Student: The target is a phasin family protein from an Alkalilimnicola species, and the binder is a 78-residue minibinder.
Target sequence: MVANPTLRSVSMYQDQLKNVTKQLADATAPAKQLGALMVENLEKLSAFQLETAKSCAELNLQQLRAALEVRDAKSLQAFVSQQQKVAGELNEKLSADVKTLSGLGEKFGSELQKITKDSLARAGKAA
Starting binder sequence: SSDDEEIEEAIEALKEAKERLKSMVSALSELKEKFDDDDDDDDGGGFMGAVIKKILKEIKKRFEINIFIFDLVIEIVA

Here is the predicted structure of the unmutated complex.
């Protein structure tokens, strides 16, 4: 359970972001292209964070209302059945969210490689 | 009575579901810890890592609140 490969992909995305930051500091690539890439990724991540927070808040309130209706064995069994359904939906949502983050990381890595390659070609021409 | 037996079964189902949620919280905590040793940098990568960490924290908090709700229901019926 701890060794979820999809969660490891999110960790690799963080490593790529750290590397871009070092390249900006070292001026090894055009700062304008790297800056645009960083802004674009921040926009995507920020939108994703807001939607996640909204979804979680809505579901938390729904769950709390359901819990407050539990009074006897019948309503308790209804609550348990609902929670199994909700757990499935949450697992699907988590899997989709981590895959979205992994996809952003793969695209970011590809675009970073392109910027690095173009920078080396430009440096060769300027010499 | 049969109602008591049904309540006991439901409580055990919630406890099993709670243990699965706890495992997910632990996995997310381990992933979050991998970002903590990279927070000392003042460059732009630190800010994006902070946003990813916040996303993971929100997901983890969702599971933690679900655990709290299960404990509340168990307490109500016990």
């Amino acid at each position: 359970m701890v060794a979820n490969p999809t969660l490891r992909s999110v960790s690799m995305y963080q490593d790529q972001l750290k590397n871009v930051t070092k390249q900006l500091a070292d001026a090894t690539a055009p700062a304008k292209q790297l800056g645009a890439l960083m802004v674009e990724n921040l926009e995507k991540l920020s939108a994703f964070q807001l939607e996640t927070a909204k979804s979680c808040a809505e579901l938390n309130l729904q769950q709390l209302r359901a819990a407050l209706e539990v009074r006897d064995a019948k309503s308790l069994q209804a609550f348990v059945s609902q929670q199994q359904k909700v757990a499935g939906e949450l697992n699907e949502k988590l899997s989709a969210d981590v895959k979205t983050l992994s996809g952003l990381g793969e695209k970011f890595g590809s675009e970073l490689q392109k910027i690095t390659k173009d920078s080396l070609a430009r440096a060769g021409k300027a010499a | 009575s049969s109602d008591d037996e049904e309540i006991e079964e439901a409580i055990e189902a919630l406890k099993e579901a709670k243990e699965r949620l706890k495992s997910m919280v632990s996995a997310l905590s381990e992933l979050k810890e991998k970002f903590d040793d990279d927070d000392d940098d003042d460059d732009g990568g630190g800010f994006m890592g902070a946003v990813i960490k916040k996303i993971l924290k929100e997901i983890k908090k969702r599971f933690e609140i679900n655990i709290f709700i299960f404990d509340l229901v168990i307490e109500i019926v016990a």
Nobody has measured binding here: the structures and the effects of mutations are all outputs of a structure prediction model. With the starting design as the incumbent, what does I69L in the binder's helix 2 do?

Tutor: Predicted affinity falls, so I69 stays. The contacts don't say why: I69 lies against the target's Q63 and L64, and L69 touches the same two residues. The side chains are equally greasy and equal in size, differing only in where they branch. A subtle difference in fit is possible, but the contact list doesn't show one.

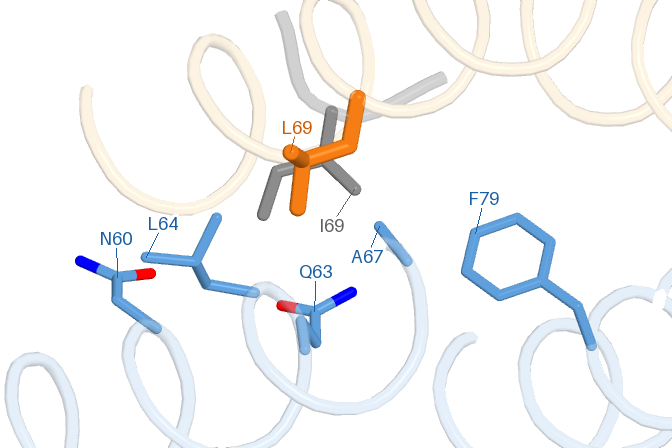
Close-up of I69L on the binder, old side chain gray and new one orange, with the target's N60, Q63, L64, A67 and F79 in blue. The close-ups each come from a single predicted structure, whose polar contacts are dashed; the text follows the consensus of the predictions, so the two can differ.

Student: Now I59V, also in helix 2. How does that mutant compare?

Tutor: It underperforms the incumbent in silico, and I59 is kept. Both I59 and V59 make only light contact with the target's T52 and L94. Valine is one carbon smaller, so it may fill the space there less well. Elsewhere, the binder's R62 gains an H-bond to the target's Q63, while F35 loses its contact with the target's Q14.

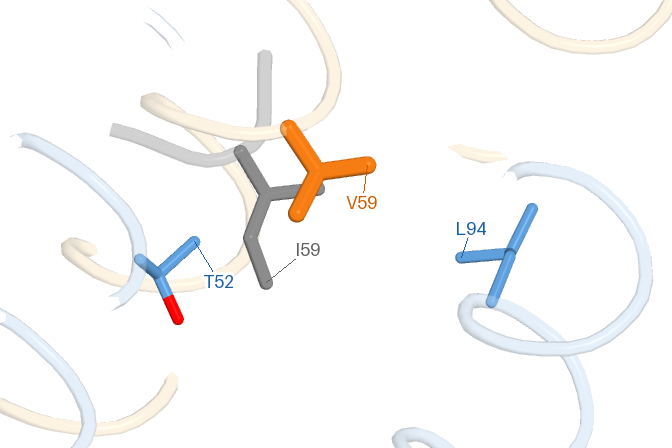
Close-up of I59V on the binder, near the target's T52 and L94.

Student: What about a mutant with four mutations: D3Y and I7R in helix 1, G44L and I65T in helix 2?

Tutor: Predicted affinity is about level with the incumbent's, so none of the four is carried forward. Y3 spreads from the target's A73 onto D72 and L76 as well, and L44 reaches the target's L34 and L112. Against that, R7 loses A73 and keeps only a light touch on L76, and T65 has a weaker hold on N60 than I65 had. The whole binder also shifts in the model, so these gains and losses can't be credited one by one.

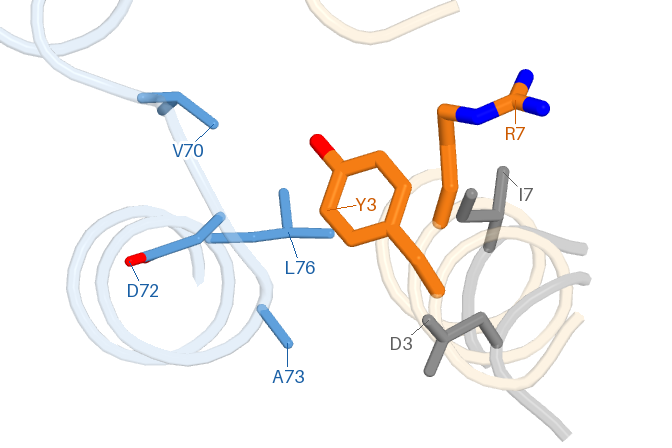
Close-up of D3Y and I7R on the binder, with the target's V70, D72, A73 and L76.

Student: Next is a single mutation, G49N, near the start of helix 2. Does the added side chain matter?

Tutor: It outperforms the incumbent in silico, and G49N is carried forward. G49 only grazes the target's Q14; N49 lightly touches Q14 and L17. An amide beside another amide is a reasonable polar match, though that is an inference from slight contacts. The larger changes are in its neighbors: the binder's M48 gains the target's L45 and F108, and I55 gains L45. R62 gives up L59.

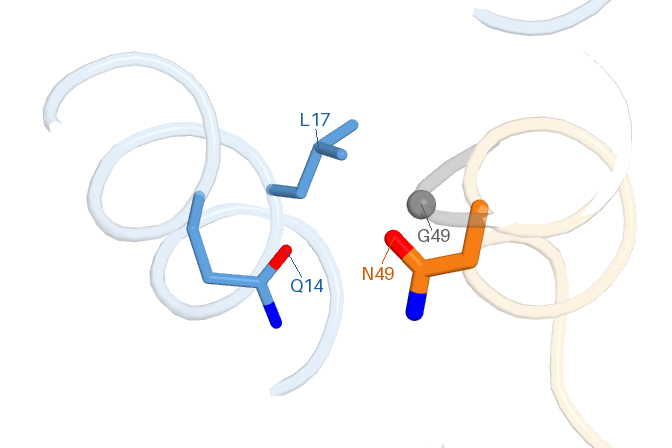
Close-up of G49N on the binder, beside the target's Q14 and L17.

Student: With N49 in the incumbent, what happens when helix 1 takes A10E and F35E together?

Tutor: Predicted affinity falls, and both mutations are dropped. A10 sits on the target's L76. E10 reaches further, to L76, Q77 and V80, but more contact is not always better contact: a negative charge is probably a poor partner for L76 and V80. F35 touches the target's V10 and Q14, whereas E35 has no steady contact. In helix 2, M48 loses F108, and I55 loses L45 and L101. The pair was tried together, so the blame can't be divided.

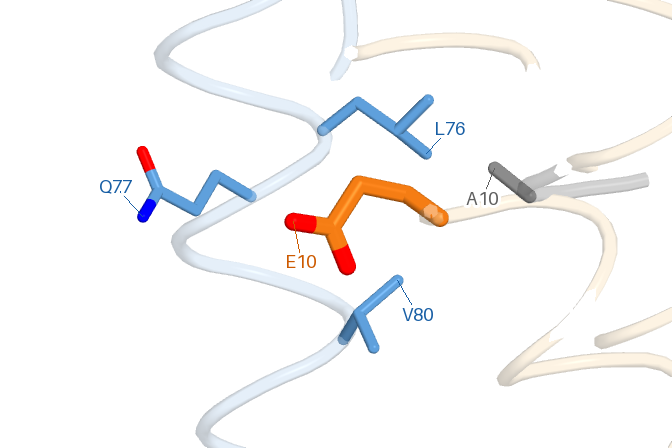
Close-up of A10E on the binder, facing the target's L76, Q77 and V80.

Student: R62K keeps the positive charge in helix 2. How does it do alongside I76M?

Tutor: This mutant falls far below the incumbent in silico, so R62 and I76 remain. R62 touches the target's C56, L90 and K93, sits uncomfortably near K93's like charge, and forms a salt bridge with D97. K62 keeps C56 and L90 and adds L59, but the salt bridge is gone. That loss may contribute, though it hardly accounts for so large a drop. M76 touches the target's A67 and V70 as lightly as I76 did.

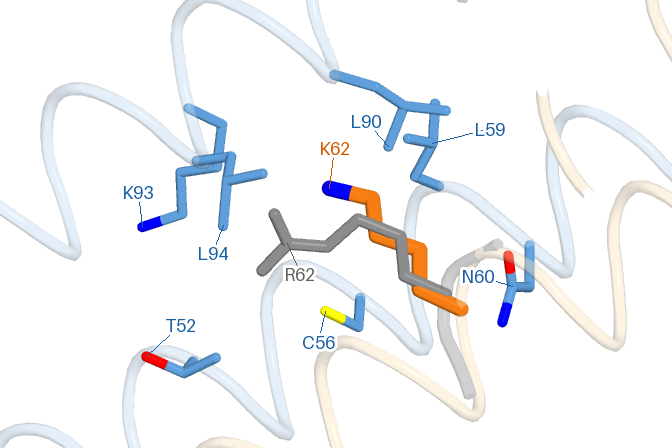
Close-up of R62K on the binder, with the target's T52, C56, L59, N60, L90, K93 and L94.

Student: And R62K in other company: D3Q in helix 1, with G45A and I55K in helix 2?

Tutor: Predicted affinity drops sharply, and all four mutations are rejected. The model can't place this mutant reliably, so its new contacts can't be read. In the incumbent, I55 nestles among the target's L45, F48, Q49 and L101. Putting lysine's charge in that mostly greasy spot is a plausible source of trouble, but D3Q, G45A and R62K came with it, and nothing here separates them.

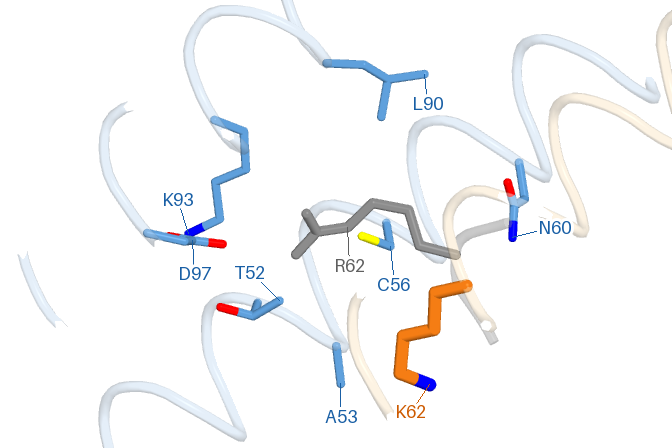
Close-up of R62K on the binder, with the target's T52, A53, C56, N60, L90, K93 and D97.

Student: Here is a mostly greasy set: F35L in helix 1, I52F and L56M in helix 2, plus E30K in helix 1. What is its effect?

Tutor: It underperforms the incumbent by a wide margin in silico, so nothing is kept. I52 rests on the target's Y13 and L45; F52 leaves both and meets L101 instead. The larger ring may not fit where isoleucine did. L35 loses F35's contacts with V10 and Q14, while K30 and M56 lose the light contacts made by E30 and L56. Nearby, I55 lets go of L45 and F63 lets go of L94. With four mutations at once, no single culprit can be named.

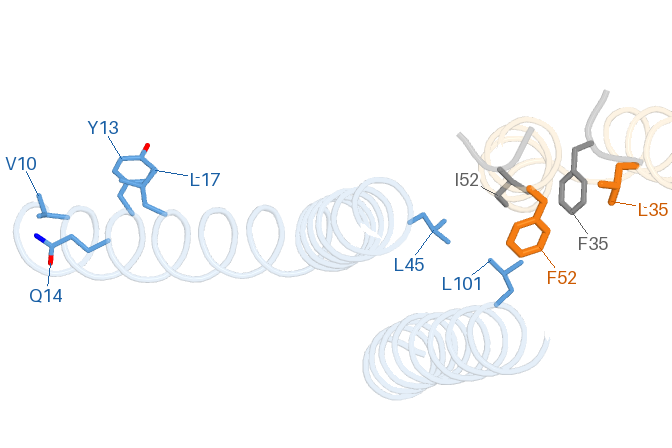
Close-up of I52F and F35L on the binder, with the target's V10, Y13, Q14, L17, L45 and L101.

Student: What if an aromatic ring is added at one helix 2 position and removed at another, with M48F and F70I?

Tutor: Predicted affinity rises, and both mutations join the incumbent. M48 touches the target's L17, M38, N41, L42, L45 and F108. F48 gives up three of those but holds N41, L45 and F108, and adds L104 and G105. A flat aromatic side chain plausibly suits a patch containing F108. I70 keeps the target's Q83 but loses F79, which F70 had touched. Helix 1 gains too, with R20 and L21 both reaching A87. The pair shares the credit.

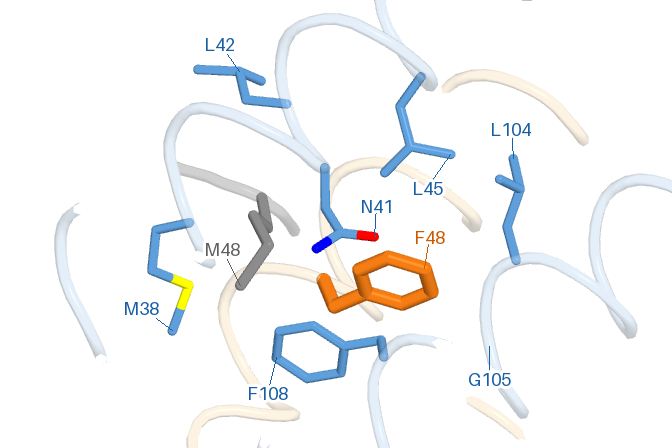
Close-up of M48F on the binder, against the target's M38, N41, L42, L45, L104, G105 and F108.

Student: Against that incumbent, consider A13G and M24Y in helix 1 with D43G and E58V in helix 2.

Tutor: There is little to choose between this mutant and the incumbent in silico, so the incumbent stands. M24 lies across the target's L90, N91 and L94. Y24 gives up L94 but gains an H-bond to the backbone of A87, perhaps a fair trade of greasy contact for polar contact. V58 keeps E58's contact with A53 and adds C56. G13 touches V80 and Q84 as lightly as A13 did, and position 43 has no steady target contact either way.

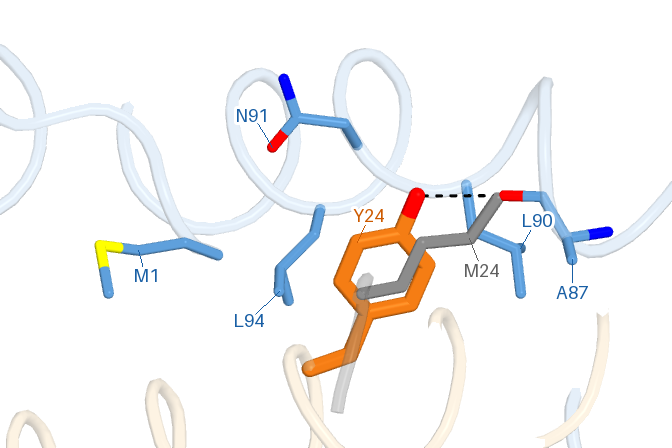
Close-up of M24Y on the binder, with the target's M1, A87, L90, N91 and L94.

Student: How does a mutant fare with M24A in helix 1 and F48M, I59L and I69M in helix 2?

Tutor: Predicted affinity falls a long way, and the incumbent is unchanged. Contact shrinks at all four sites. A24 is left with a faint touch on the target's N91 and L94. M48 loses L104 and G105, L59 loses D97, and M69 loses F79. The binder's E58 does gain an H-bond to Q49, but that evidently doesn't compensate. Less buried greasy surface is a likely theme, though the four can't be ranked.

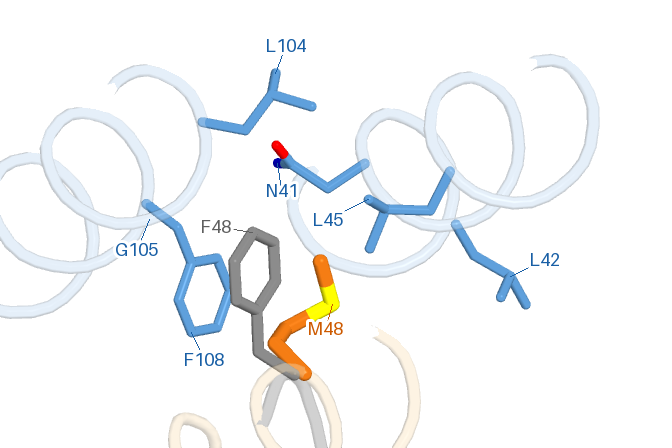
Close-up of F48M on the binder, with the target's N41, L42, L45, L104, G105 and F108.

Student: Then F35V and D38A near the end of helix 1, with G44L and V51K in helix 2?

Tutor: This mutant outperforms the incumbent in silico, and all four mutations are carried forward. V51 touches only the target's L45. K51 keeps L45, adds S46, and forms H-bonds to S46 and Q49, so a long side chain with a polar tip plausibly suits this mixed spot. L44 settles on L34 and M38, A38 meets Q14, and V35 makes light contacts where F35 had none that were steady. N49 and E58 also gain H-bonds, to Q14 and Q49. The gain belongs to the set, not to K51 alone.

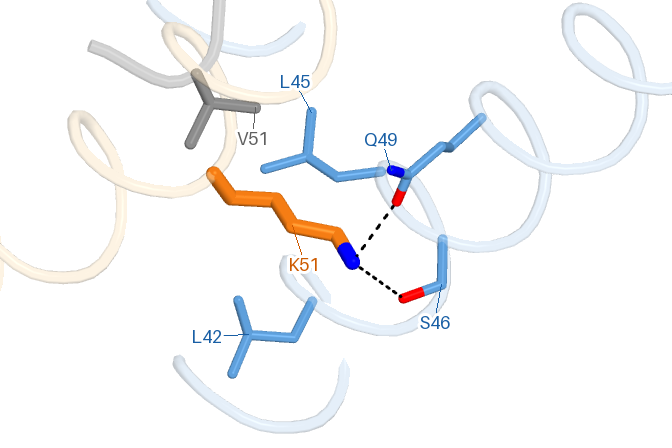
Close-up of V51K on the binder, with the target's L42, L45, S46 and Q49.

Student: What does L21Q, a single mutation in helix 1, do to the new incumbent?

Tutor: Predicted affinity falls, so L21 stays. L21 rests on the target's A87. Q21 brushes Q83, A87, L90 and N91 without settling on any of them. A polar amide is probably a weaker partner for A87 and L90 than a greasy side chain. Its neighbors suffer as well: L14 loses Q83, R20 loses A87 and M24 loses L90, although D3 and I7 pick up A73.

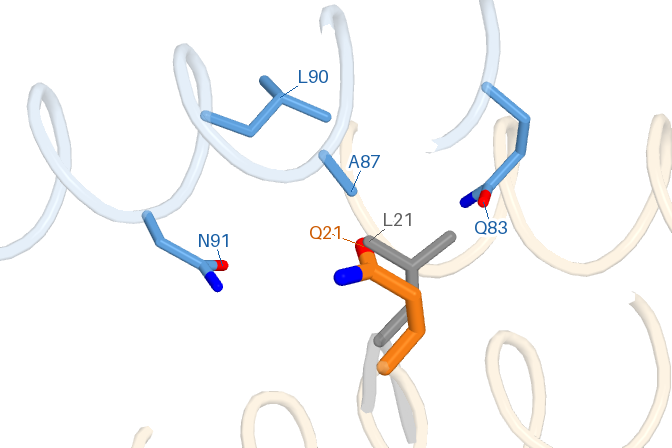
Close-up of L21Q on the binder, with the target's Q83, A87, L90 and N91.

Student: And L14D with L31P, both in helix 1?

Tutor: It is far worse than the incumbent in silico, and both are rejected. The model no longer gives a dependable placement, so only the old contacts can be discussed. L14 sits against the target's F79, V80 and Q83, and L31 against L7, V10 and V98. A negative charge facing F79 and V80 is a likely problem, but L31P was present too, so the damage can't be assigned.

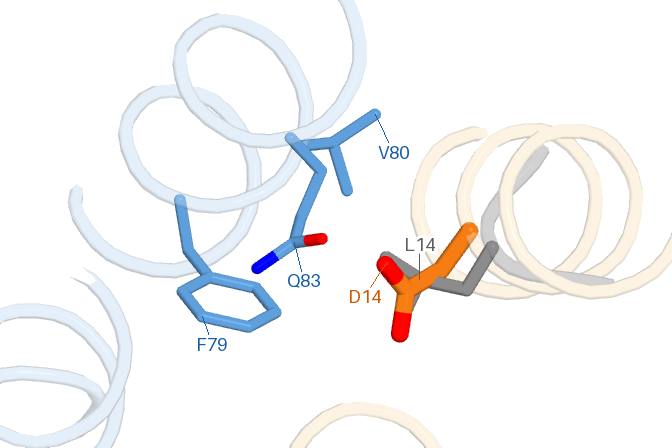
Close-up of L14D on the binder, at the target's F79, V80 and Q83.

Student: Suppose helix 2 takes I55T, R62T and F63M, and helix 1 takes E30N.

Tutor: Predicted affinity falls, leaving the incumbent in place. T55 makes H-bonds to Q49 and keeps F48 and L101, but loses L45. Threonine is smaller and more polar than isoleucine, which may be a poor exchange in this greasy spot. M63 keeps L90 but loses L94. T62 keeps C56 and gains L90, while N30 loses a light touch on L7. The four effects remain tangled.

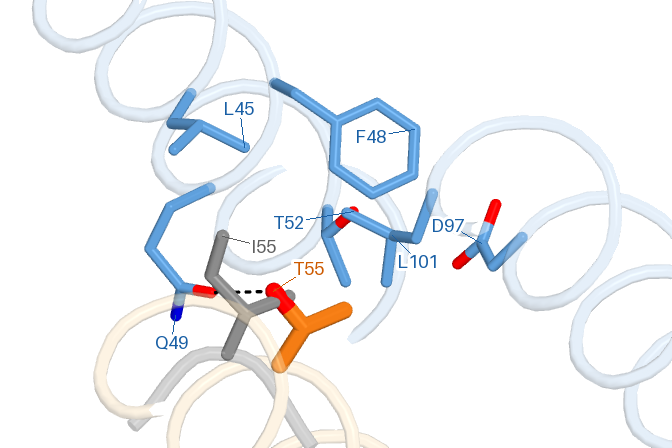
Close-up of I55T on the binder, with the target's L45, F48, Q49, T52, D97 and L101.

Student: Another group of four: D3E and L28T in helix 1, R62N and I76R in helix 2. Where does that land?

Tutor: It outperforms the incumbent in silico, and all four mutations are carried forward. E3 touches the target's A73, where D3 had no steady contact. R76 forms H-bonds to the backbone of A67 and V70, where I76 had nothing steady; a long, charged side chain can plausibly reach such polar groups. N62 keeps R62's contact with C56, while T28 has a weaker hold on L94. No one mutation can claim the gain.

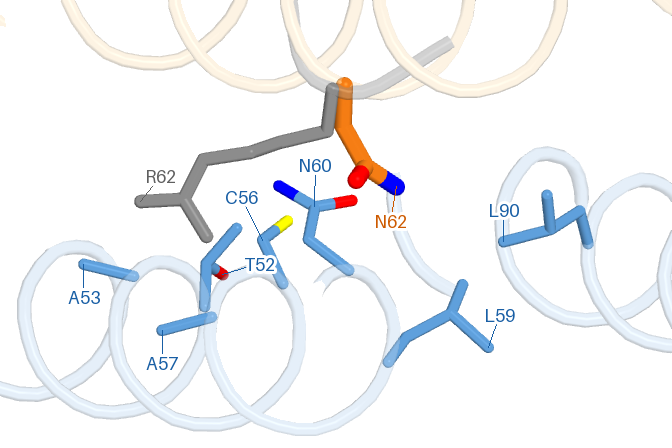
Close-up of R62N on the binder, with the target's T52, A53, C56, A57, L59, N60 and L90.

Student: Are those R76 H-bonds essential? Take R76T together with R20Q in helix 1.

Tutor: Predicted affinity barely moves, so the incumbent keeps R20 and R76. T76 has no steady contact, so both H-bonds vanish without a clear penalty. Q20 still rests on the target's A87, as R20 did. The H-bonds therefore look less than essential, unless R20Q hides their loss by offsetting it.

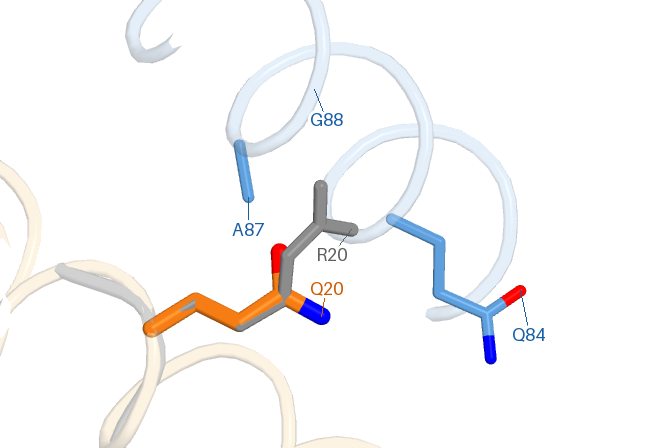
Close-up of R20Q on the binder, with the target's Q84, A87 and G88.

Student: Does a bigger side chain help near the end of helix 2, as in V77F?

Tutor: It neither outperforms nor underperforms the incumbent to any clear degree in silico, and V77 is retained. V77 sits on the target's L76; F77 keeps that and adds V70, while I7 gains A73. The larger aromatic ring finds more greasy contact, yet the prediction doesn't reward it. The contacts don't explain why.

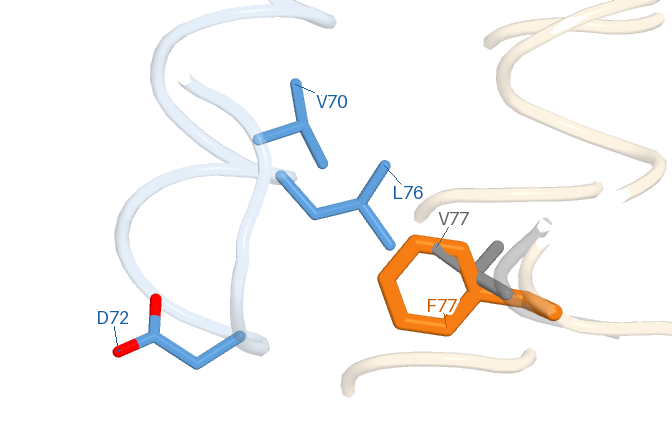
Close-up of V77F on the binder, with the target's V70, D72 and L76.

Student: And R20F, on its own in helix 1?

Tutor: Predicted affinity is essentially unchanged, so R20 stays. F20 keeps the target's A87 and adds N91, and L21 gains A87. Meanwhile R76 loses its H-bond to the backbone of V70. Those changes may roughly cancel, and this position seems to accept either charge or an aromatic ring.

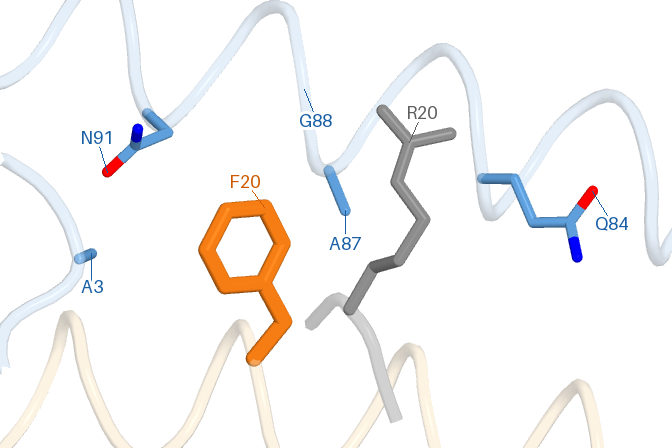
Close-up of R20F on the binder, with the target's A3, Q84, A87, G88 and N91.

Student: Which design is the overall best, then?

Tutor: The mutant that brought in D3E, L28T, R62N and I76R, on top of the earlier gains. Its predicted affinity is far above the starting design's.
Final binder sequence: SSEDEEIEEAIEALKEAKERLKSMVSATSELKEKVDDADDDDDLGGFFNAKIKKILKEIKKNFEINIFIIDLVIERVA

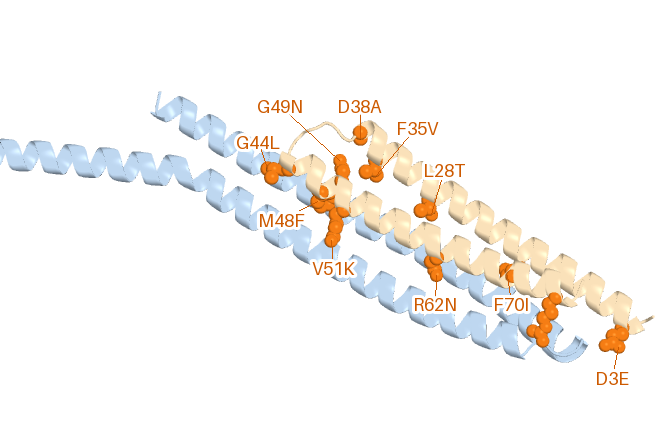
The whole final complex, with the target pale blue, the binder pale orange, and the side chains that differ from the start shown as orange spheres.

Student: So what does this target want from a binder?

Tutor: The predictions favor two helices that lay greasy side chains along the target's helices, with polar groups only where they find partners. In helix 2, positions 48, 52 and 55 cover the target's L45, F48, L101, L104 and F108. Phenylalanine looks good at 48, and isoleucine at 52 and 55; lysine or threonine at 55 appears only in losing mutants, though always in company. Isoleucine is also favored at 59 and 69, where even the close substitutes V59 and L69 lose when tested alone.

In helix 1, L14 against F79 and V80, and L21 near A87, are best kept greasy. The evidence is cleanest for L21, since L21Q was tested alone. A small alanine at 10 looks safer than a glutamate facing L76 and V80, though A10E was only tried alongside F35E.

Polar side chains are favored at the edges: N49 near Q14, supported by a single mutation, and K51 near S46 and Q49, supported only as part of a set. Positions 20 and 77 look tolerant. Position 62 is unsettled, because lysine appears in two heavy losses while asparagine sits in the best design. Above all, the predictions advise against placing a charge on the greasy patches, and against assuming that more contacts mean better predicted binding.